# Fitting a helical minibinder to a PPM-type phosphatase domain

A binder at this site faces a mixed surface: helices bearing methionine, valine and isoleucine, bordered by charged and polar side chains. It has to cover the greasy area without stripping water from polar groups that it cannot pair. The target is a PPM-type phosphatase domain-containing protein from Bacteroidota, possibly just one domain of it.

Target sequence: MVKTNTSISQLTPEDTEIQRQKNRIAESLQYARIIQKAVLPTQEQIEKVFPNHFVLLLPKDILSGDFYWIQKKGNQICFAVADCTGHGVPGAMMSVMGISFLNELVARSCDFKANRLLNQLREKVMKSLGQTGAGDISEDGMDIALCIIDQDTETLQYSGAYNPLYLIRNGELKIYSPDHMPVGVHIMEEKSFANHEIKLEEGDLIYLFSDGYPDQLGGSKNKKFMYNNFRNLLLNISNLPMDNQQELLKSTLYEWMGTNKQIDDILVMGVKYSRTNNA

The starting binder has 68 residues, forming two helices joined by a loop.

Starting sequence: SERREEADRLFRRFEALFDALFGNVIASQALARKTDVTVEEEDFEPYFREMGRLYREIAATYAEIEAQ

Predicted structure:
């Protein structure tokens, strides 16, 4: 039996007020979403440094705790995908603050190291939460994969807080593992993040993502998509143009999800490396 | 009613706080993009201090809205 929406004549005065408040909350969150989206890099900004790329961002709710980021200084291209651990409004605020911190850190950097940027970001997040907290140190923060491409040396640096780097080269997937600690308060907060250096080759595919895609429930058995299926999917589409990869990731997700609700924010960023053509 | 007026004040405060956060974010981004001066950590400090304060106020205001 399919039920239509309850008619307005069936609502009590209390029910009408509850619905009014829900609508007002949604309006305020939509306003905050416009601001959040304005802080993210535009398609045009990303295309100037990565002509062959895609970003698939599907928020679970009105506001997203996931963010992507890119900033170039000289021949250093810094970019990241992050999953802020706060819920709803706090997560969205952490995302815009995180972008602001990253922009400041790049602007002041002279010696670019991916792990140093993550160590410094952790310090700024912990300082911000400690100065604004109720006295207890929160475990809020972010999981993040941060990359730096040096265009002169054609090297990729990667450092990760829980989020790995996937690199596909010649049809083969290489996984660079993160440290198992977040950007934020943690028992190992004094330990430096590891730095990985990778010599890039023409056509290398770099994927950064939050856990929303592999964790999405679906299929005939209502199970997680799983990281093995995600890896195989990326491999199978890797030879396609980046726009086609984005569309296939989106359509595969919706087919998998079926009638299930989206469980978490979904963010996948793909970049195909191309050498700079110097005349 | 008095309850409705109080709720409207909370929503307006929430939105105003987010405007202020956005203003600080945009201003700090503009500072980070300057190429004609050397920027120091102290130049960003006022913006980041205000963002931290706004973080607390936004979270508290939203919690009050949800309690309604």
């Amino acid at each position: 039996m399919v039920k239509t929406n309850t008619s307005i004549s069936q609502l009590t005065p209390e029910d009408t007020e509850i619905q009014r408040q829900k609508n007002r909350i949604a309006e305020s969150l939509q306003y905050a979403r416009i601001i959040q989206k304005a802080v993210l890099p535009t398609q045009e900004q990303i295309e100037k440094v990565f002509p062959n790329h895609f970003v698939l961002l599907l928020p679970k709710d009105i506001l997203s705790g996931d963010f992507y980021w890119i900033q170039k200084k000289g021949n250093q291209i810094c970019f990241a995908v992050a999953d802020c651990t706060g819920h709803g409004v706090p997560g969205a605020m952490m995302s815009v603050m995180g972008i602001s911190f990253l922009n400041e850190l790049v602007a002041r950097s002279c010696d670019f190291k991916a792990n140093r940027l993550l160590n410094q970001l952790r310090e700024k997040v912990m300082k911000s939460l400690g100065q604004t907290g109720a006295g207890d140190i929160s475990e809020d923060g972010m999981d993040i994969a941060l990359c730096i491409i040096d265009q002169d040396t054609e090297t990729l640096q990667y450092s990760g807080a829980y989020n790995p780097l996937y690199l596909i080269r010649n049809g083969e997937l290489k996984i660079y593992s993160p440290d198992h600690m977040p950007v934020g308060v943690h028992i190992m907060e004094e330990k430096s993040f590891a730095n990985h250096e990778i010599k890039l080759e023409e056509g290398d595919l770099i994927y950064l993502f939050s856990d929303g895609y592999p964790d999405q429930l679906g299929g005939s058995k209502n199970k997680k998509f799983m990281y093995n299926n995600f890896r195989n999917l990326l491999l199978n589409i890797s030879n396609l143009p980046m726009d086609n990869q984005q569309e296939l990731l989106k359509s595969t997700l919706y087919e998998w999800m079926g009638t299930n609700k989206q469980i978490d924010d979904i963010l996948v960023m793909g970049v195909k490396y191309s050498r700079t053509n110097n005349a | 009613s008095e309850r409705r007026e109080e709720a409207d004040r909370l929503f307006r405060r929430f939105e105003a706080l987010f405007d202020a956060l956005f203003g600080n974010v945009i201003a700090s981004q503009a500072l980070a993009r300057k190429t004609d001066v050397t920027v120091e950590e102290e130049d960003f400090e006022p913006y980041f201090r205000e963002m931290g304060r706004l973080y607390r106020e936004i979270a508290a205001t939203y919690a009050e809205i949800e309690a309604q």

All structures and binding outcomes here are computed predictions, not measurements. Each mutant is compared with the parent, the best design up to that point. Replacements are always in the binder, and target residues are identified as such.

## Helix 2 and the loop

Q: Arg56, on helix 2, has no steady contact with the target. Is R56Q predicted to be affinity-enhancing, affinity-reducing or affinity-neutral?

A: Affinity-enhancing, and this mutant becomes the parent. Gln56 grazes target Leu129, while neighbouring Tyr55 gains contact with target Asp140. A shorter, uncharged side chain may let this edge settle closer.

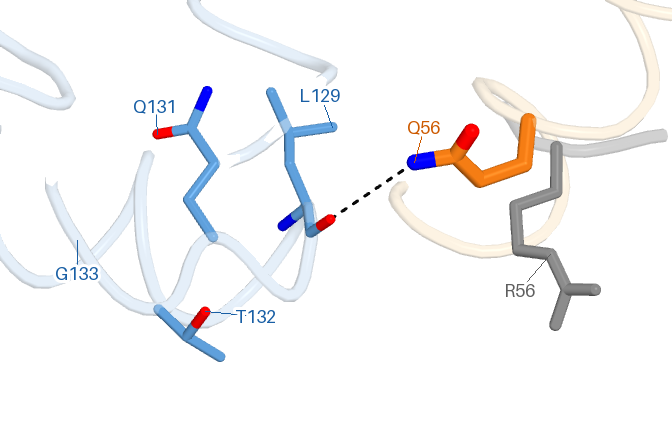
R56Q near target Leu129 and Thr132, with the old side chain gray, the new one orange and target residues blue. In every panel, a dashed line is a polar contact in that particular model; a bond that most other predictions lack is treated as absent in the text.

Q: Met51, on helix 2, rests against target Ser100. In which direction does M51V push predicted binding?

A: Sharply downward. Val51 touches target Met97 instead, and Tyr55 loses target Asp140. Valine probably cannot fill the space that flexible methionine reaches, and its branching near the backbone suits a helix less well.

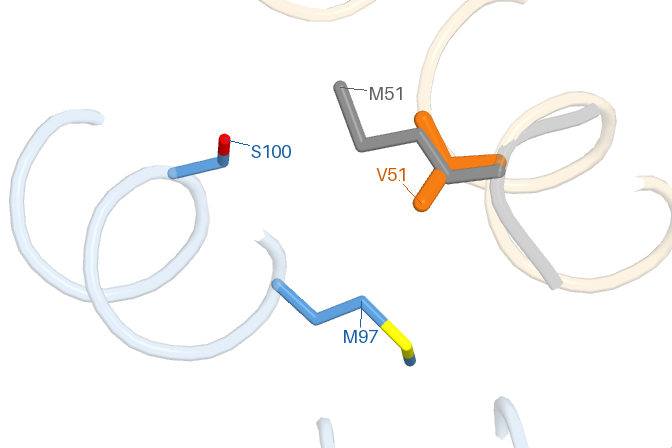
M51V with target Met97 and Ser100.

Q: Binder Val39, in the loop, skims target Ala107 and Arg108, while Gly52, on helix 2, skims target Met97 and Ser128. What would you expect V39Y+G52S to do to binding strength?

A: It is predicted to weaken it. Tyr39 lies against Ala107 and Arg108, and Ser52 hydrogen-bonds to Ser128, but Tyr55 loses target Leu129 and Asp140. Added bulk may disturb the seating of helix 2, though neither replacement can be singled out.

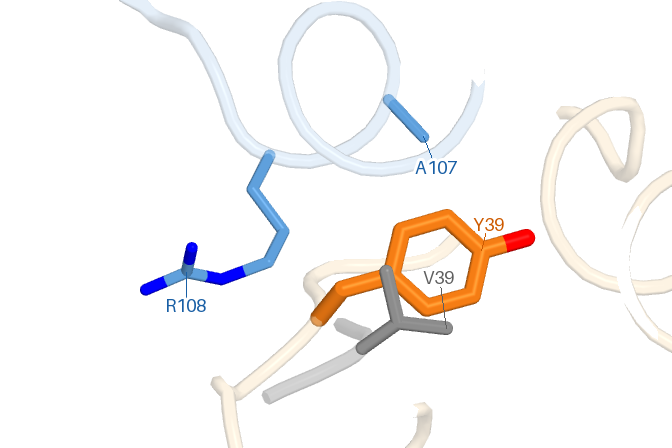
V39Y with target Ala107 and Arg108.

## The inward faces of the helices

Q: Val25, on helix 1, sits against target Val96. Is the V25T mutant predicted to hold the target as well as before?

A: No, far less well, and no reliable bound arrangement emerges. Threonine has nearly valine's shape but swaps a methyl for a hydroxyl, which is probably costly to bury against a nonpolar partner.

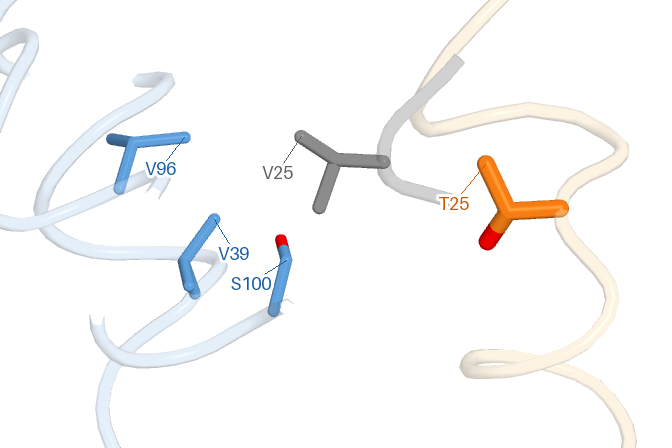
V25T overlaid on the parent's pose, with target Val39, Val96 and Ser100.

Q: On helix 2, Phe44 contacts target Glu104 and Arg108, and Tyr62 contacts target Val89. Could F44W+Y62L boost predicted affinity?

A: No, it likely reduces it. Trp44 keeps Glu104 but trades Arg108 for target Asn103, while Leu62 still reaches Val89. Either an ill-fitting larger ring at 44 or the missing ring at 62 could be responsible.

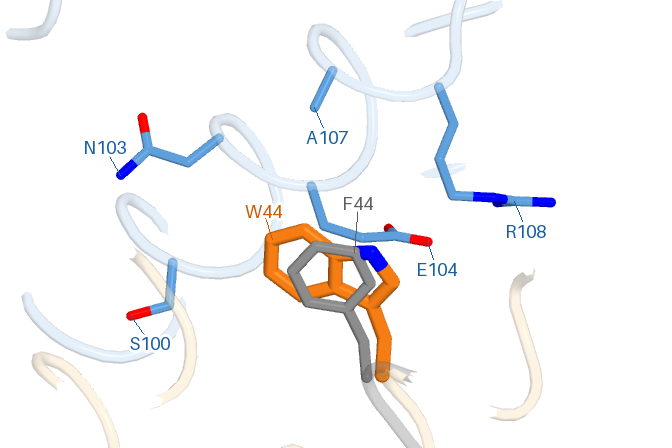
F44W with target Asn103, Glu104 and Arg108.

Q: Gly52 lies close to target Met97 and Ser128, and Ile58, also on helix 2, presses on target Met93. How would you categorise the predicted effect of G52N+I58V on affinity?

A: Strongly affinity-reducing, with no dependable placement of the binder. Asparagine may crowd a spot where glycine allows close approach, while valine offers less nonpolar surface. This mutant alone cannot separate the two effects.

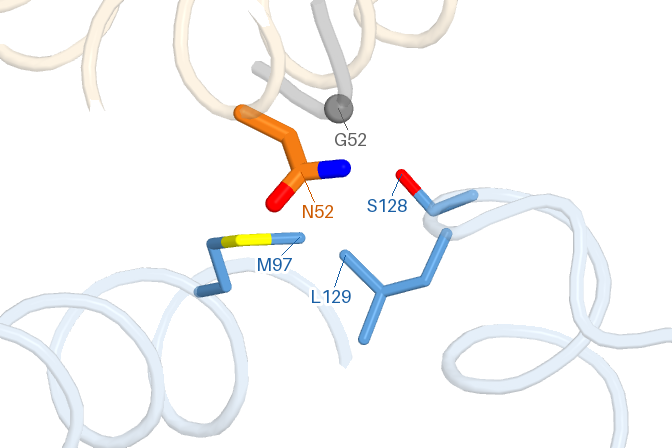
G52N overlaid on the parent's pose, with target Met97, Ser128 and Leu129.

## Polar borders and nonpolar patches

Q: Glu15, on helix 1, forms a salt bridge with target Arg24 and a hydrogen bond to target Ser28. Which way does E15I move predicted binding?

A: Steeply downward, and the complex can no longer be modelled with confidence. Isoleucine can make neither interaction, so it probably covers polar target groups without giving them a partner.

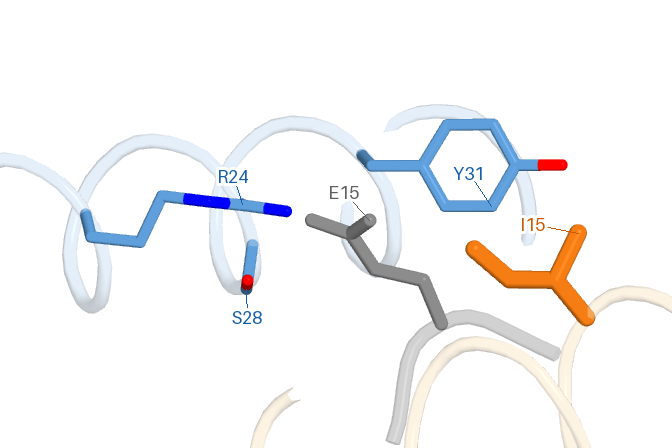
E15I overlaid on the parent's pose, with target Arg24, Ser28 and Tyr31.

Q: Ile58 presses on target Met93 in the parent. What, if anything, would you expect I58V alone to do to binding?

A: Probably weaken it. Val58 still touches Met93, but Phe22 loses target Ala38, so one carbon fewer may loosen the fit. The predicted loss is smaller than for G52N+I58V, suggesting that Asn52 adds a penalty in that pair.

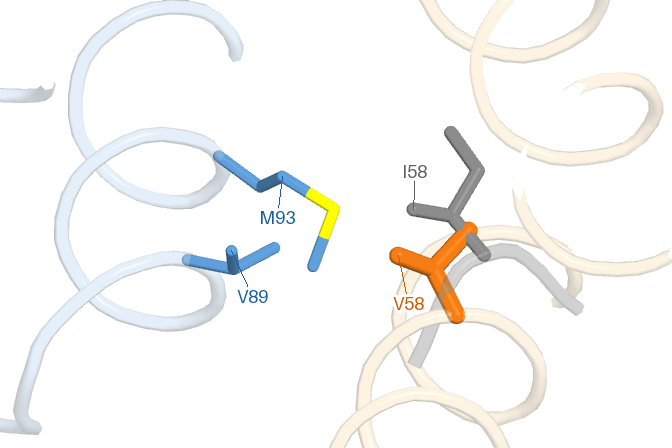
I58V with target Val89 and Met93.

Q: Arg4, early in helix 1, touches target Glu17 and lies near the like-charged target Arg20. Does the R4E mutant hold on as well in the prediction?

A: Yes, about as well, so the parent stays. Glu4 forms a salt bridge with Arg20 but now has a like charge nearby in Glu17. Either sign meets one attraction and one repulsion, which plausibly explains the tie.

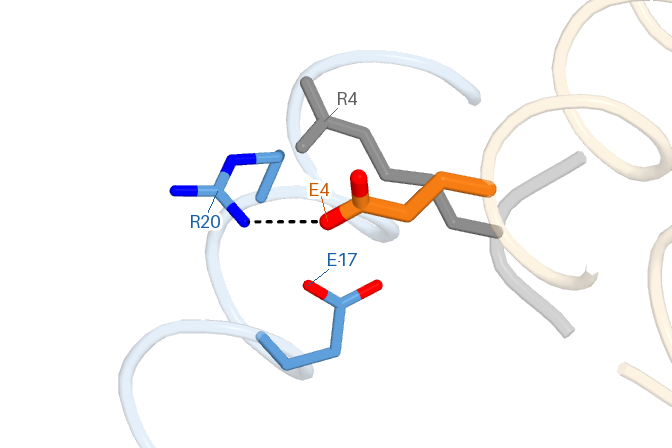
R4E with target Glu17 and Arg20.

Q: Phe48, on helix 2, contacts target Ser100, Phe101, Glu104 and Lys124. Could F48T raise predicted affinity?

A: Yes, greatly, and this mutant is the new parent. Thr48 keeps contact with Phe101 and hydrogen-bonds to Lys124. Met51 moves from Ser100 to Phe101, and Glu41 switches its salt bridge from Lys124 to target Arg108. A small hydroxyl-bearing residue probably suits this partly polar spot better than a bulky ring, letting the helix reseat.

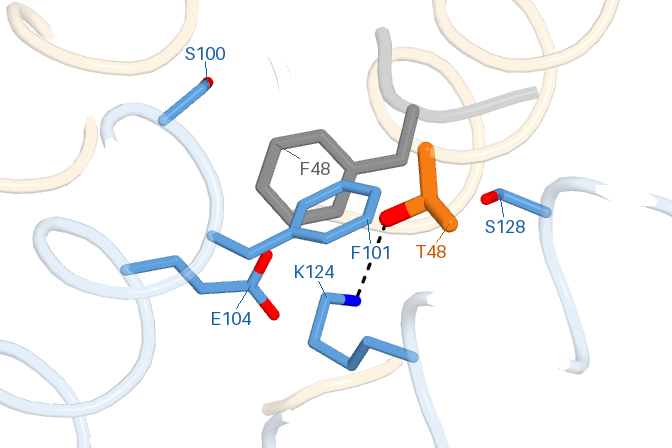
F48T with target Ser100, Phe101, Glu104 and Lys124.

## Along helix 1 to the loop

Q: Asp8 brushes target Arg24. Glu15 pairs with that arginine, hydrogen-bonds to target Ser28 and touches target Tyr31. Is D8W+E15D predicted to enhance affinity, reduce it or leave it alone?

A: It is about neutral and is not carried forward. Trp8 finds no steady partner, while Asp15 keeps both the salt bridge and the hydrogen bond. The shorter acid apparently still does the essential job.

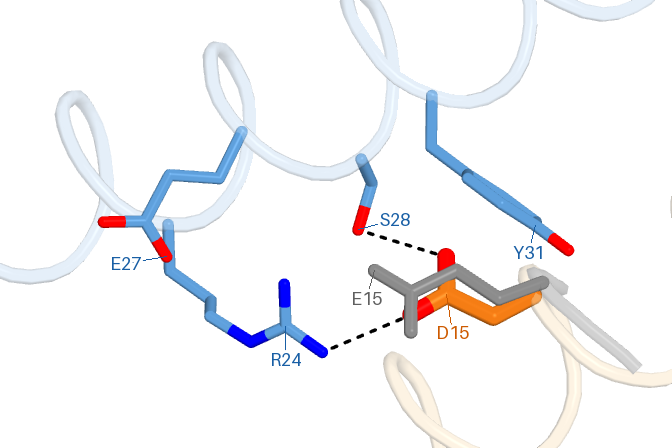
E15D with target Arg24, Ser28 and Tyr31.

Q: Phe11 lies on target Arg24 and Ile25, and Phe18 on target Ala32 and Ile35. In which direction does F11L+F18I push predicted binding?

A: Upward, and the pair joins the parent. Both new residues keep the old partners, and Ile18 also reaches target Met93. Smaller aliphatic side chains may nest against the target helix better than flat rings, but the credit cannot be divided between them.

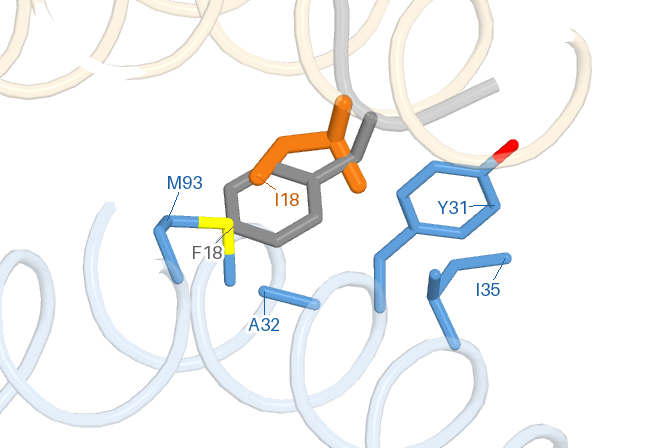
F18I with target Ala32, Ile35 and Met93.

Q: Arg12 makes no lasting contact with the target. What would you expect R12D to do to binding strength?

A: Probably next to nothing, and the parent stands. Asp12 does form a salt bridge with target Arg24. At an exposed edge, such a pair may gain little over the same charges surrounded by water.

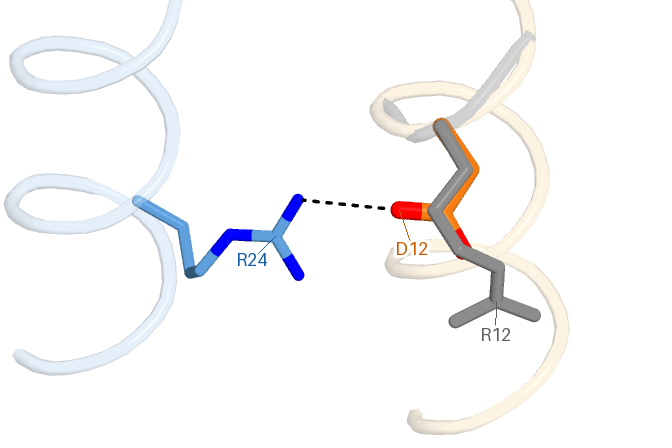
R12D with target Arg24.

Q: Arg4 pairs with target Glu17 and touches target Arg20, while Glu15 hydrogen-bonds to target Ser28 and touches target Tyr31. Is R4Y+E15W predicted to hold on as well as the parent?

A: No, much less well, and the binder shifts. Tyr4 meets target Gln21 and Ile25, Trp15 meets Tyr31 and target Ile35, and Leu11 leaves target Arg24 and Ile25. Losing the hydrogen bond to Ser28 is a plausible cause, as with E15I, although Tyr4 may contribute.

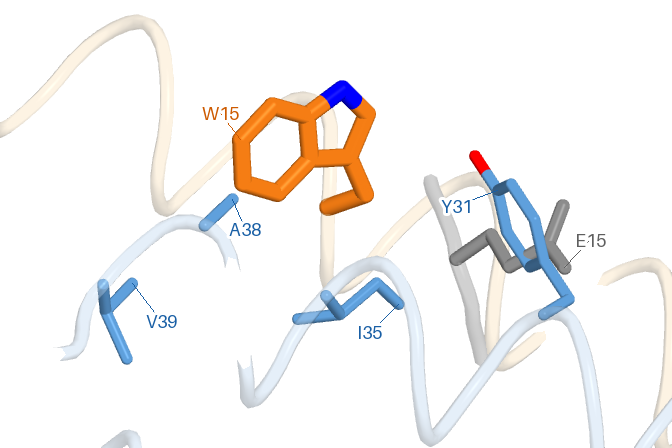
E15W with target Tyr31 and Ile35, the parent overlaid on the mutant's pose.

Q: Glu15 hydrogen-bonds to target Ser28, and Phe22 covers target Ile35, Ala38 and Val39. Could E15D+F22Y boost predicted affinity?

A: No, binding likely stays level, so neither replacement is kept. Asp15 preserves the hydrogen bond and Tyr22 covers the same patch. Each seems to retain the group that matters, a carboxylate in one case and a ring in the other.

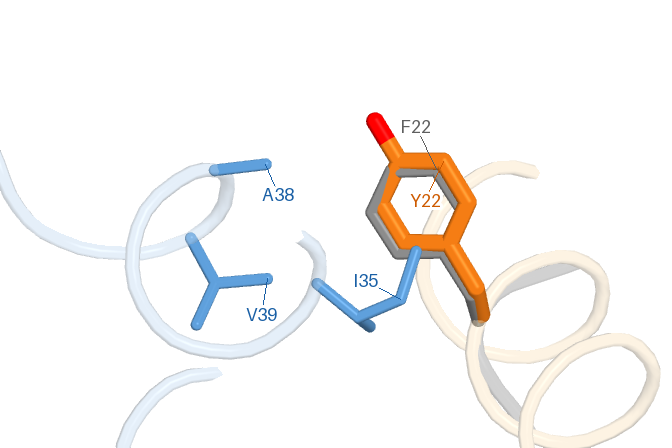
F22Y with target Ile35, Ala38 and Val39.

Q: Arg12 has no steady target partner, and Asp19 hydrogen-bonds to target Tyr31. How would you categorise the predicted effect of R12D+D19E?

A: Affinity-neutral, leaving the parent unchanged. Asp12 again pairs with target Arg24, while Glu19 only grazes Tyr31. Since R12D alone is also neutral, the hydrogen bond from position 19 appears dispensable.

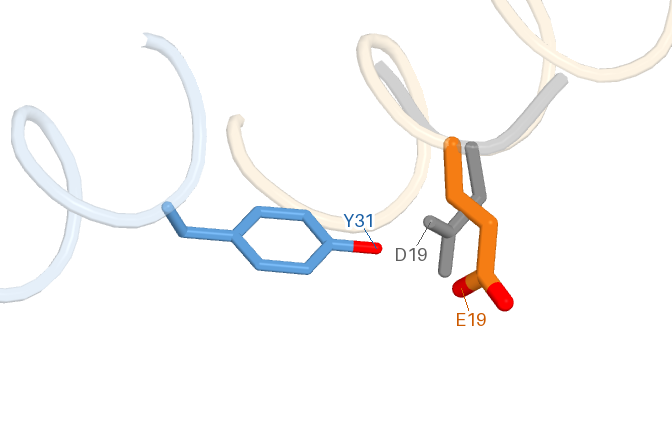
D19E with target Tyr31.

Q: Binder Val39 makes only glancing contact with target Ala107 and Arg108. Which way does V39P move predicted binding?

A: It stays about where it is, and the parent is retained. Pro39 touches the same residues just as lightly. The loop can evidently accommodate proline's restricted backbone in the model, with little at stake for the interface.

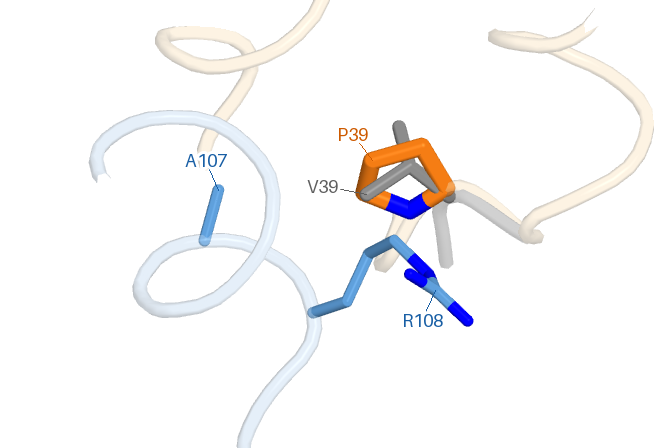
V39P with target Ala107 and Arg108.

## The whole interface

The best design carries F11L+F18I+F48T+R56Q. It is predicted to bind far better than the starting design, and its interface is modelled with confidence.

Final sequence: SERREEADRLLRRFEALIDALFGNVIASQALARKTDVTVEEEDFEPYTREMGRLYQEIAATYAEIEAQ

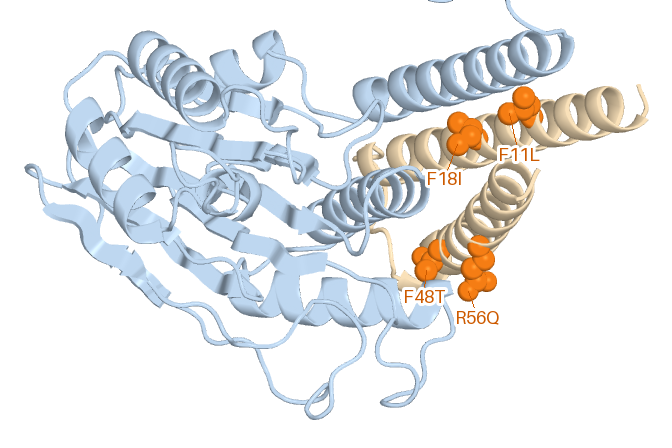
The final complex, with the target pale blue, the binder pale orange and side chains that differ from the start as orange spheres.

The predictions favor a close-fitting nonpolar core. On the binder, Leu11 and Ile18 are preferred as a pair over phenylalanines, and a ring at 22 covers target Ile35, Ala38 and Val39. Val25, Met51 and Ile58 line the target helix carrying Met93 and Ser100, and each does better than the more polar or shorter alternative tried. Tyr55, never replaced, spans target Met93, Met97, Leu129 and Asp140.

Around that core, the predictions favor specific polar partners: an acid at 15 facing target Ser28 and Arg24, a small threonine at 48 bonding to target Lys124, and glutamine at 56, which in the final model hydrogen-bonds to the backbone of target Leu129.

They argue against a hydroxyl at 25, valine at 51 or 58, a hydrophobic residue at 15 and, less certainly, anything larger than glycine at 52. Charge reversals at 4 and 12 bring no predicted gain, even though each creates a salt bridge.